Student: The target is a neurobeachin beta-propeller domain-containing protein from Strongylidae.

Its sequence, possibly a single domain, is: MGDSLDHRLTVRWNNFVTTTDSRCLITCGYPDYSFRVIDTDSARVRQVIYGHGDVVTCIARSETSLFADCYVVTGSNDCTVALWHWNGQQGFVAGEYNVPGETPSPRAILTGHEAAISALAVSAEHGLVLSGCEGMFILFARGPFGTCTPHATVILRCL

The starting 63-residue minibinder is: GGISKAEIAAIAVKEAMELFRELEKERKEKGGKDESEEEFIEKVIEKMKKSIEKIYADWKKNN

Structure prediction before any mutation:
Amino acid sequence: MGDSLDHRLTVRWNNFVTTTDSRCLITCGYPDYSFRVIDTDSARVRQVIYGHGDVVTCIARSETSLFADCYVVTGSNDCTVALWHWNGQQGFVAGEYNVPGETPSPRAILTGHEAAISALAVSAEHGLVLSGCEGMFILFARGPFGTCTPHATVILRCL
Amino acid sequence: GGISKAEIAAIAVKEAMELFRELEKERKEKGGKDESEEEFIEKVIEKMKKSIEKIYADWKKNN
């Protein structure tokens, strides 16, 4: 988990995930507000994904199976959580048409946090996302199984 | 130094998901015949909320 091919990430907390097949690293913390997909074999950046309005602080990913679509979930200093479709067969964050080379787009943007996102967990099997922020809120979001669109959000304020 | 607000949020999320995994395993061992997926998730969310509330209450005592 701790190793990154982009040493600029070592100045910040190492908030990144590897894919189950170990072919990609999905990384964050960049000052241009992007998160990025890096090919582990070539050390080349496959994608630079924009969409958040501030630094991406955390990433979570959960696969349901080798051949199922997967969620990548990002949290940001912009107080939002974004849900992205990960094409696990070809190794990219998907856009509208789920094809390589298109501009990635989020499937959902979860609002309700009033502070920077500091913690994420996801269960793709059950379509469940948990997120925590520095304002001591926990957000539960749930989508239908077999889709990438969550539609139920629960906020628990623990102040 | 104590545990920061960002750190306690991470602990709470981590422990809630660990509890979720335990309950999921228990359900699979029992077969889950009389409980729909929706009923299971609702029960688990309630238990996760209680776990989170306890973690924050304990943190506040030591703050």

Where does it sit?

Tutor: Its two helices cover largely hydrophobic target strands, including A121, L130, F140 and L156, along with nearby H126 and R142. All structures and binding changes here are computational predictions, not observations.

Student: What does E37I+M48E do to the binder?

Tutor: In helix 2, E37 hydrogen-bonds to target H126 and M48 rests on target F140. Predicted affinity falls sharply, and no reliable pose emerges. Losing the bond or burying a charge could be responsible.

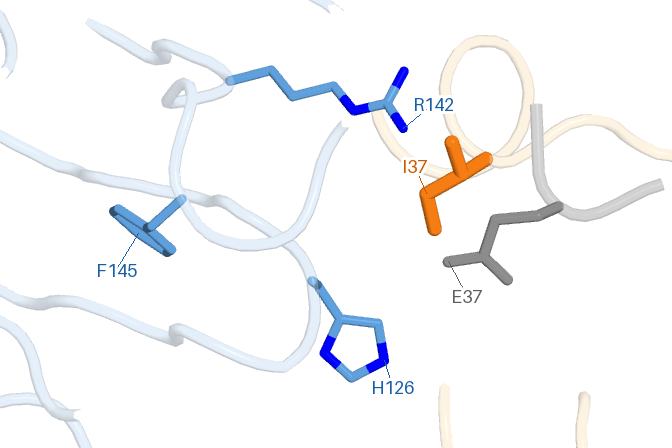
E37I near target H126 and R142, with the old side chain gray, the new orange and the target blue. Each close-up shows one of several predicted models, with close polar atoms joined by dashes; the description keeps to bonds found in a majority of the models.

Student: And A16H+Y56M?

Tutor: A16 in helix 1 grazes target L130, while Y56 in helix 2 meets target M136 and C158. There is a large fall in predicted affinity. The binder's placement is uncertain, so crowding by histidine and lost aromatic packing are only possibilities.

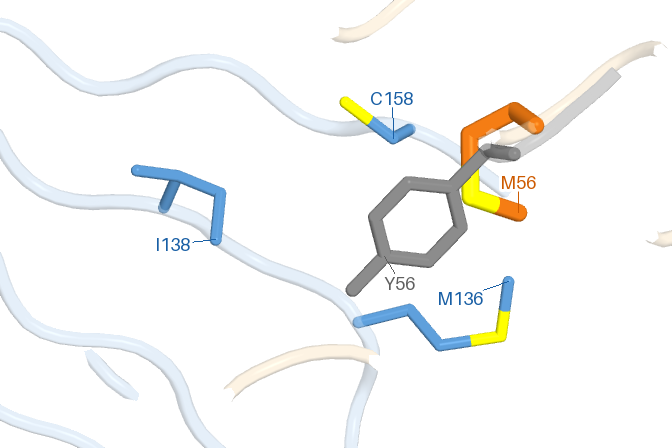
Y56M overlaid on the parent pose, beside target M136 and C158.

Student: What about I52L alone?

Tutor: I52, in helix 2, nestles against target I138, F140 and L156. Predicted affinity falls. Leucine keeps L156 but trades the others for target F137, suggesting that shape matters as well as hydrophobicity.

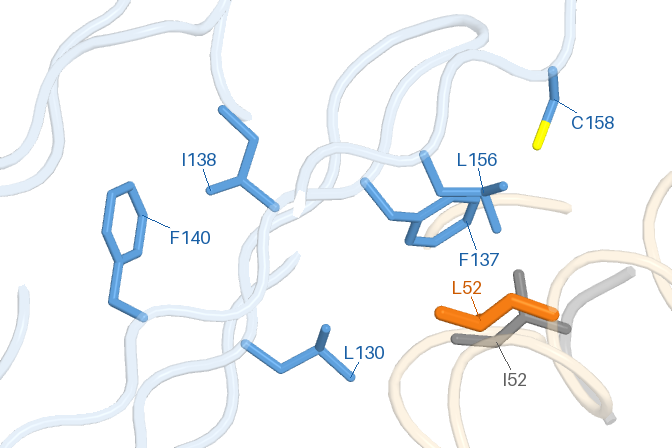
I52L among target F137, I138, F140 and L156.

Student: How does K5M+R21M fare?

Tutor: In helix 1, K5 lies against target E134 and M136, and R21 brushes target V122. This variant's predicted affinity falls, with no dependable pose. Removing a positive charge near E134 may contribute.

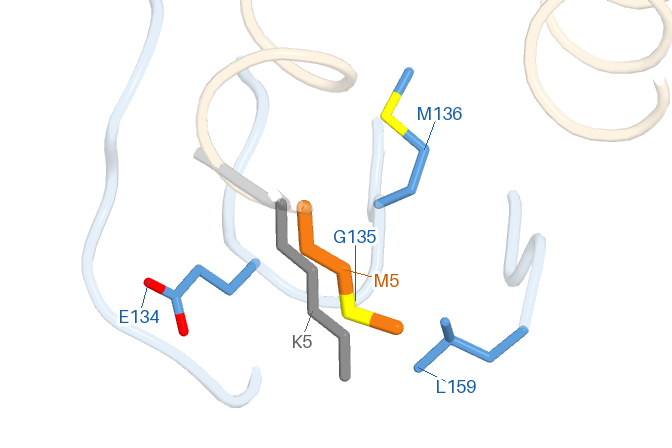
K5M beside target E134 and M136.

Student: And V13R+Y56F?

Tutor: V13 in helix 1 covers target A119, L120 and A121; Y56 contacts target M136 and C158. Predicted affinity falls steeply, leaving the pose unresolved. Arginine probably fits poorly in valine's small nonpolar site, though the tyrosine hydroxyl disappears too.

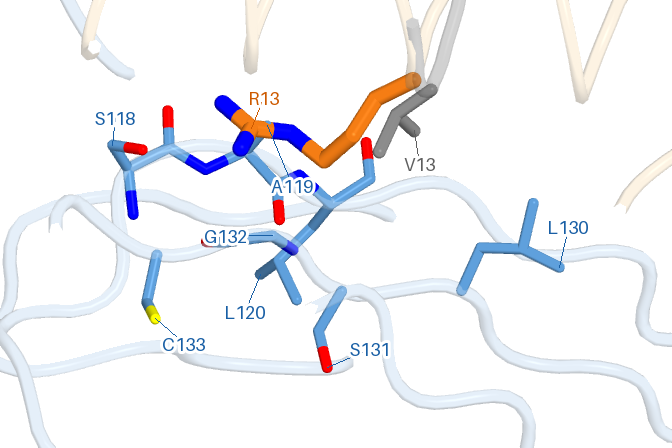
V13R overlaid on the parent pose, near target A119 and L120.

Student: What happens with A16N+E37Q?

Tutor: A16 just reaches target L130, and E37 bonds to target H126. The pair brings a fall in predicted affinity. N16 meets target F137, but Q37 only skims H126, and binder E24 loses its own bond to that histidine. Weaker anchoring there is a plausible cause.

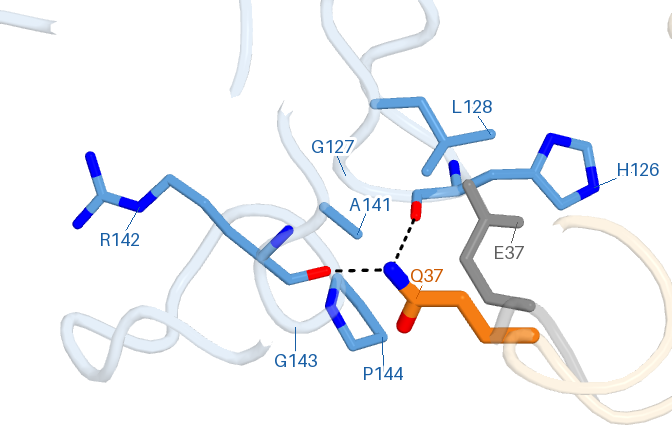
E37Q near target H126 and R142, with the parent overlaid on the new pose.

Student: What about F20Y?

Tutor: F20, in helix 1, touches target S123, H126 and L128. Predicted affinity holds about steady. Tyrosine hydrogen-bonds to S123 but gives up packing against H126, so the effects may cancel.

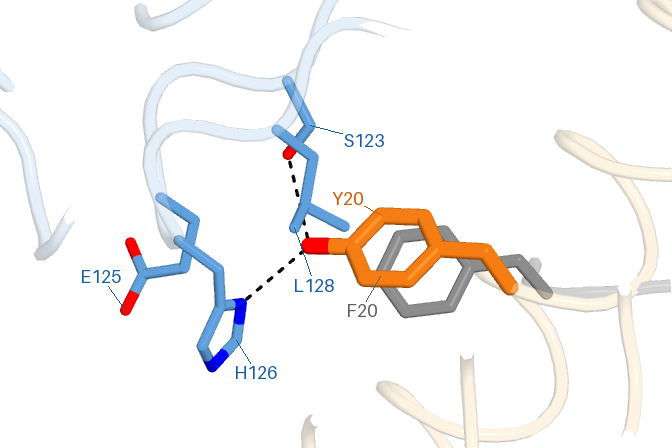
F20Y beside target S123, H126 and L128.

Student: And E38A?

Tutor: E38 in helix 2 forms a salt bridge with target R142. Predicted affinity is essentially unchanged. Alanine makes no lasting contact, so the bridge seems dispensable, although new packing elsewhere on helix 2 may compensate.

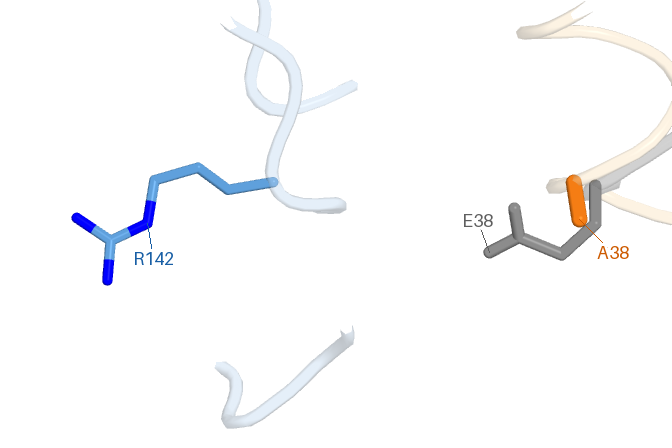
E38A beside target R142.

Student: How does M48Y do?

Tutor: M48 leans on target F140. With tyrosine, predicted affinity falls. The ring meets target L130 and L139 instead, and binder I41 loses target H126. Flexible methionine may fit this space better.

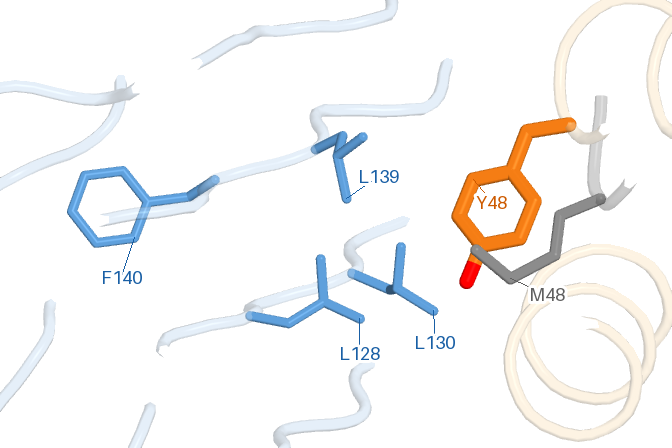
M48Y among target L130, L139 and F140.

Student: What about K5R+E37F?

Tutor: K5 contacts target E134 and M136, while E37 bonds to target H126. Predicted affinity falls a long way, and the binder cannot be placed reliably. Phenylalanine cannot replace glutamate's hydrogen bond, which may matter, but neither substitution is tested alone.

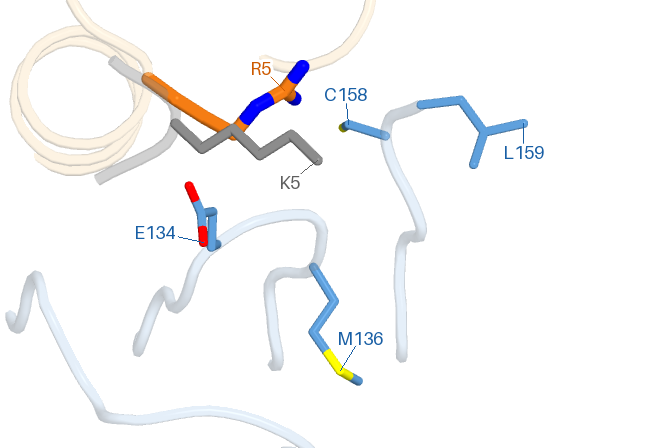
K5R near target E134 and M136.

Student: And F20L?

Tutor: F20 sits against target S123, H126 and L128. Predicted affinity rises. Leucine keeps only H126, and binder I45 gains target V154. That gain also appears in variants that do not improve, so the contacts leave the rise unexplained. This variant becomes the parent sequence.

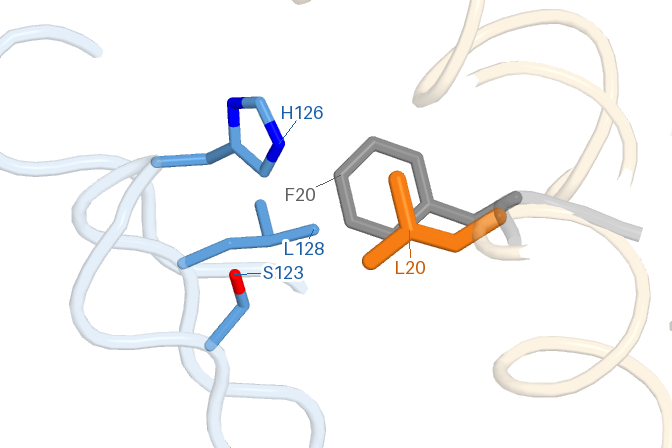
F20L beside target S123, H126 and L128.

Student: What does I52K do?

Tutor: In the new parent sequence, I52 touches target L130, F137 and L156. The fall in predicted affinity is large, with no trustworthy pose. Burying a charge among those hydrophobic residues is the likely cost.

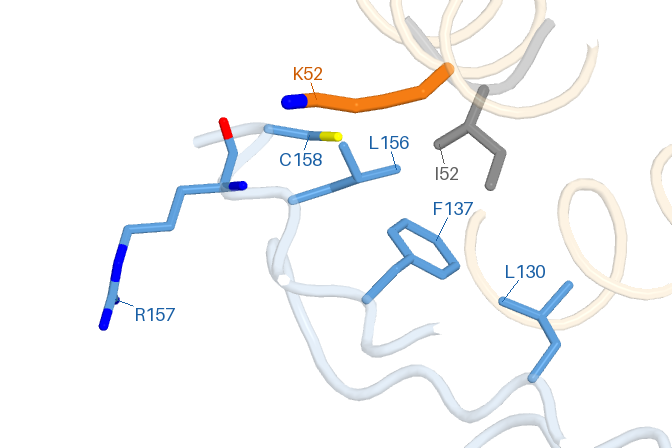
I52K overlaid on the parent pose, among target L130, F137 and L156.

Student: How about A10R+I41M?

Tutor: A10 in helix 1 grazes target A119, and I41 in helix 2 contacts target H126. Predicted affinity rises, and the pose shifts. R10 lies on A119 and hydrogen-bonds to the backbone of target S118, while M41 spans target H126, L128 and R142. Binder E38 also regains its salt bridge. Either longer side chain could help by reaching more surface, and both join F20L in the parent sequence.

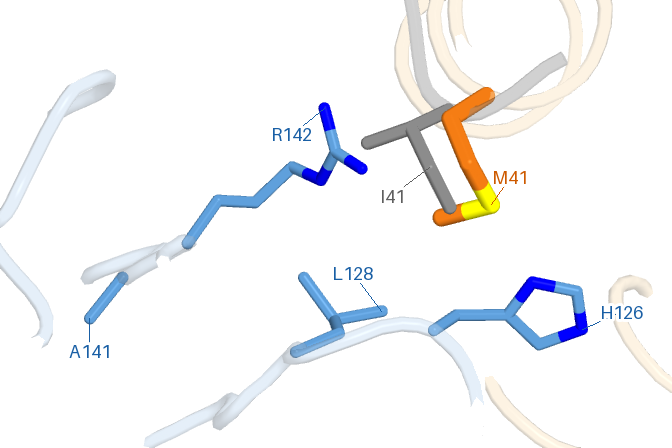
I41M beside target H126, L128 and R142.

Student: And F40M+E53K?

Tutor: In helix 2, F40 rests on target H126 and E53 on target L156. Predicted affinity falls sharply. K53 keeps L156, but M40 scarcely reaches H126, and binder E37 loses its bond there. Loosening around the histidine may be responsible, as may the charge reversal.

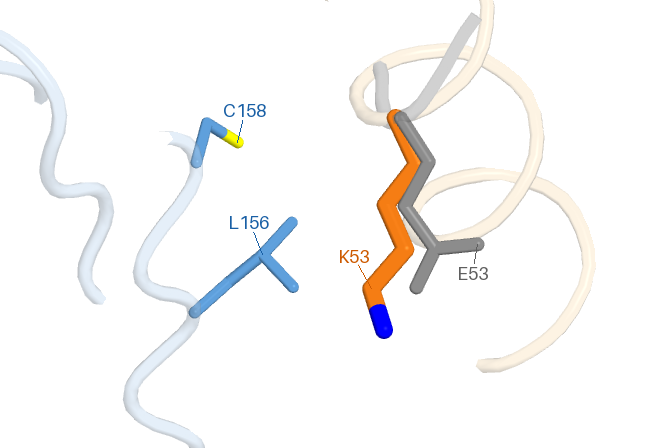
E53K near target L156 and C158.

Student: What happens with A9N+I52L?

Tutor: A9 in helix 1 sits against target G132, and I52 against target I138, F140 and L156. Here predicted affinity falls heavily. N9 bonds to target S118 and the C133 backbone, but binder R10 loses its bond, and L52 again leaves I138 and F140. New hydrogen bonds apparently cannot offset the disturbed fit.

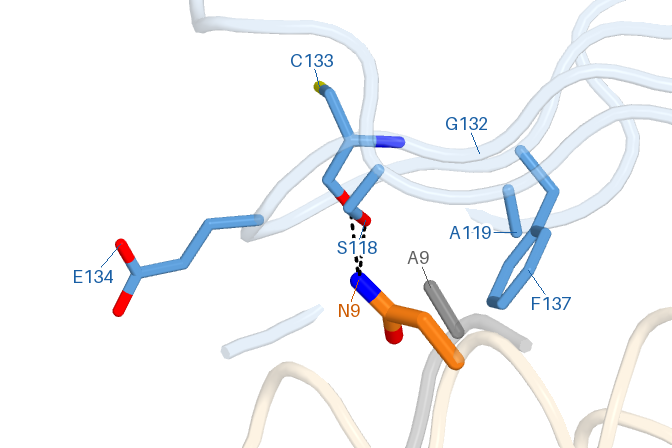
A9N near target S118, G132 and C133.

Student: And M41Y+E53Q?

Tutor: M41 contacts target H126, L128 and R142, and E53 touches target L156. A steep fall in predicted affinity follows. Those contacts survive, and Y41 adds a bond to the H126 backbone, but the pose shifts and binder E37 loses its hydrogen bond. The rigid ring may displace the helix, or the charge of E53 may matter.

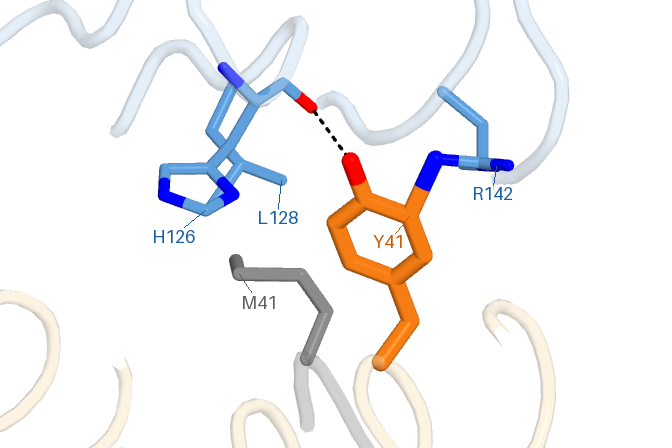
M41Y beside target H126, L128 and R142.

Student: What about R10A+E24S?

Tutor: R10 bonds to the target's S118 backbone and touches A119. E24, in helix 1, bonds to target H126 near the like-charged target E125. Predicted affinity hardly moves, so the parent sequence stays. A10 loses the backbone bond, while S24 keeps the histidine bond and binder K28 gains a salt bridge with E125. Either R10 contributes little, or relieving repulsion offsets its loss.

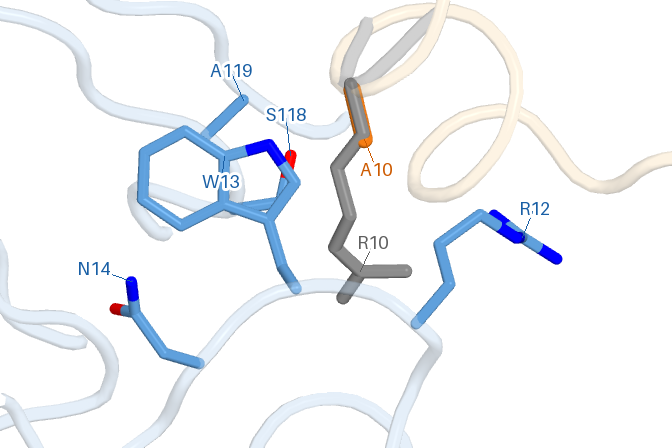
R10A near target S118 and A119.

Student: Which design comes out best overall?

Tutor: The one carrying A10R+F20L+I41M, with predicted affinity far above the start and a confidently modelled interface.

Its sequence is: GGISKAEIARIAVKEAMELLRELEKERKEKGGKDESEEEFMEKVIEKMKKSIEKIYADWKKNN

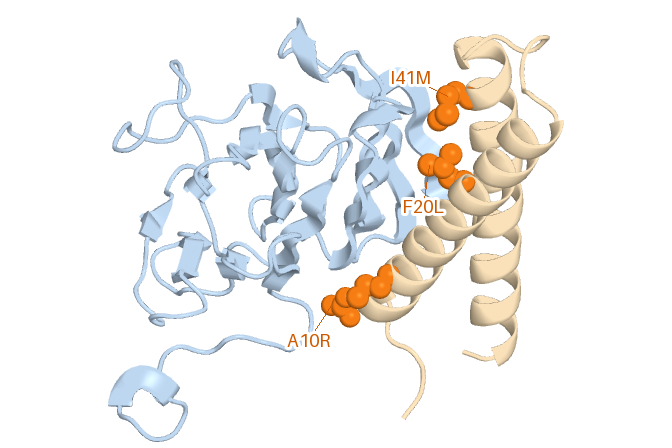
The final complex, with the target pale blue, the binder pale orange and the side chains of A10R+F20L+I41M as orange spheres.

Student: What does this target want from a binder?

Tutor: The predictions favor a closely fitted hydrophobic face. On binder helix 1, that means small A9 and V13 against target G132 and A119, with M17 on target A121. On helix 2, I45, flexible M48 and beta-branched I52 gather around target F140, and aromatic Y56 and W59 cover target M136.

Around target H126, they favor leucine at binder position 20, packing from F40 and M41, and hydrogen-bonding side chains at 24 and 37. Binder K5 and E53 seem worth keeping, whereas E38 and perhaps R10 are negotiable. Many of these preferences rest on paired substitutions or contacts alone, so they remain tentative.

The predictions argue against charges at binder positions 13, 48 and 52, leucine at 52, tyrosine at 48 and possibly 41, and larger polar residues at 9 and 16. An extra hydrogen bond is not expected to help if it disturbs the surrounding packing.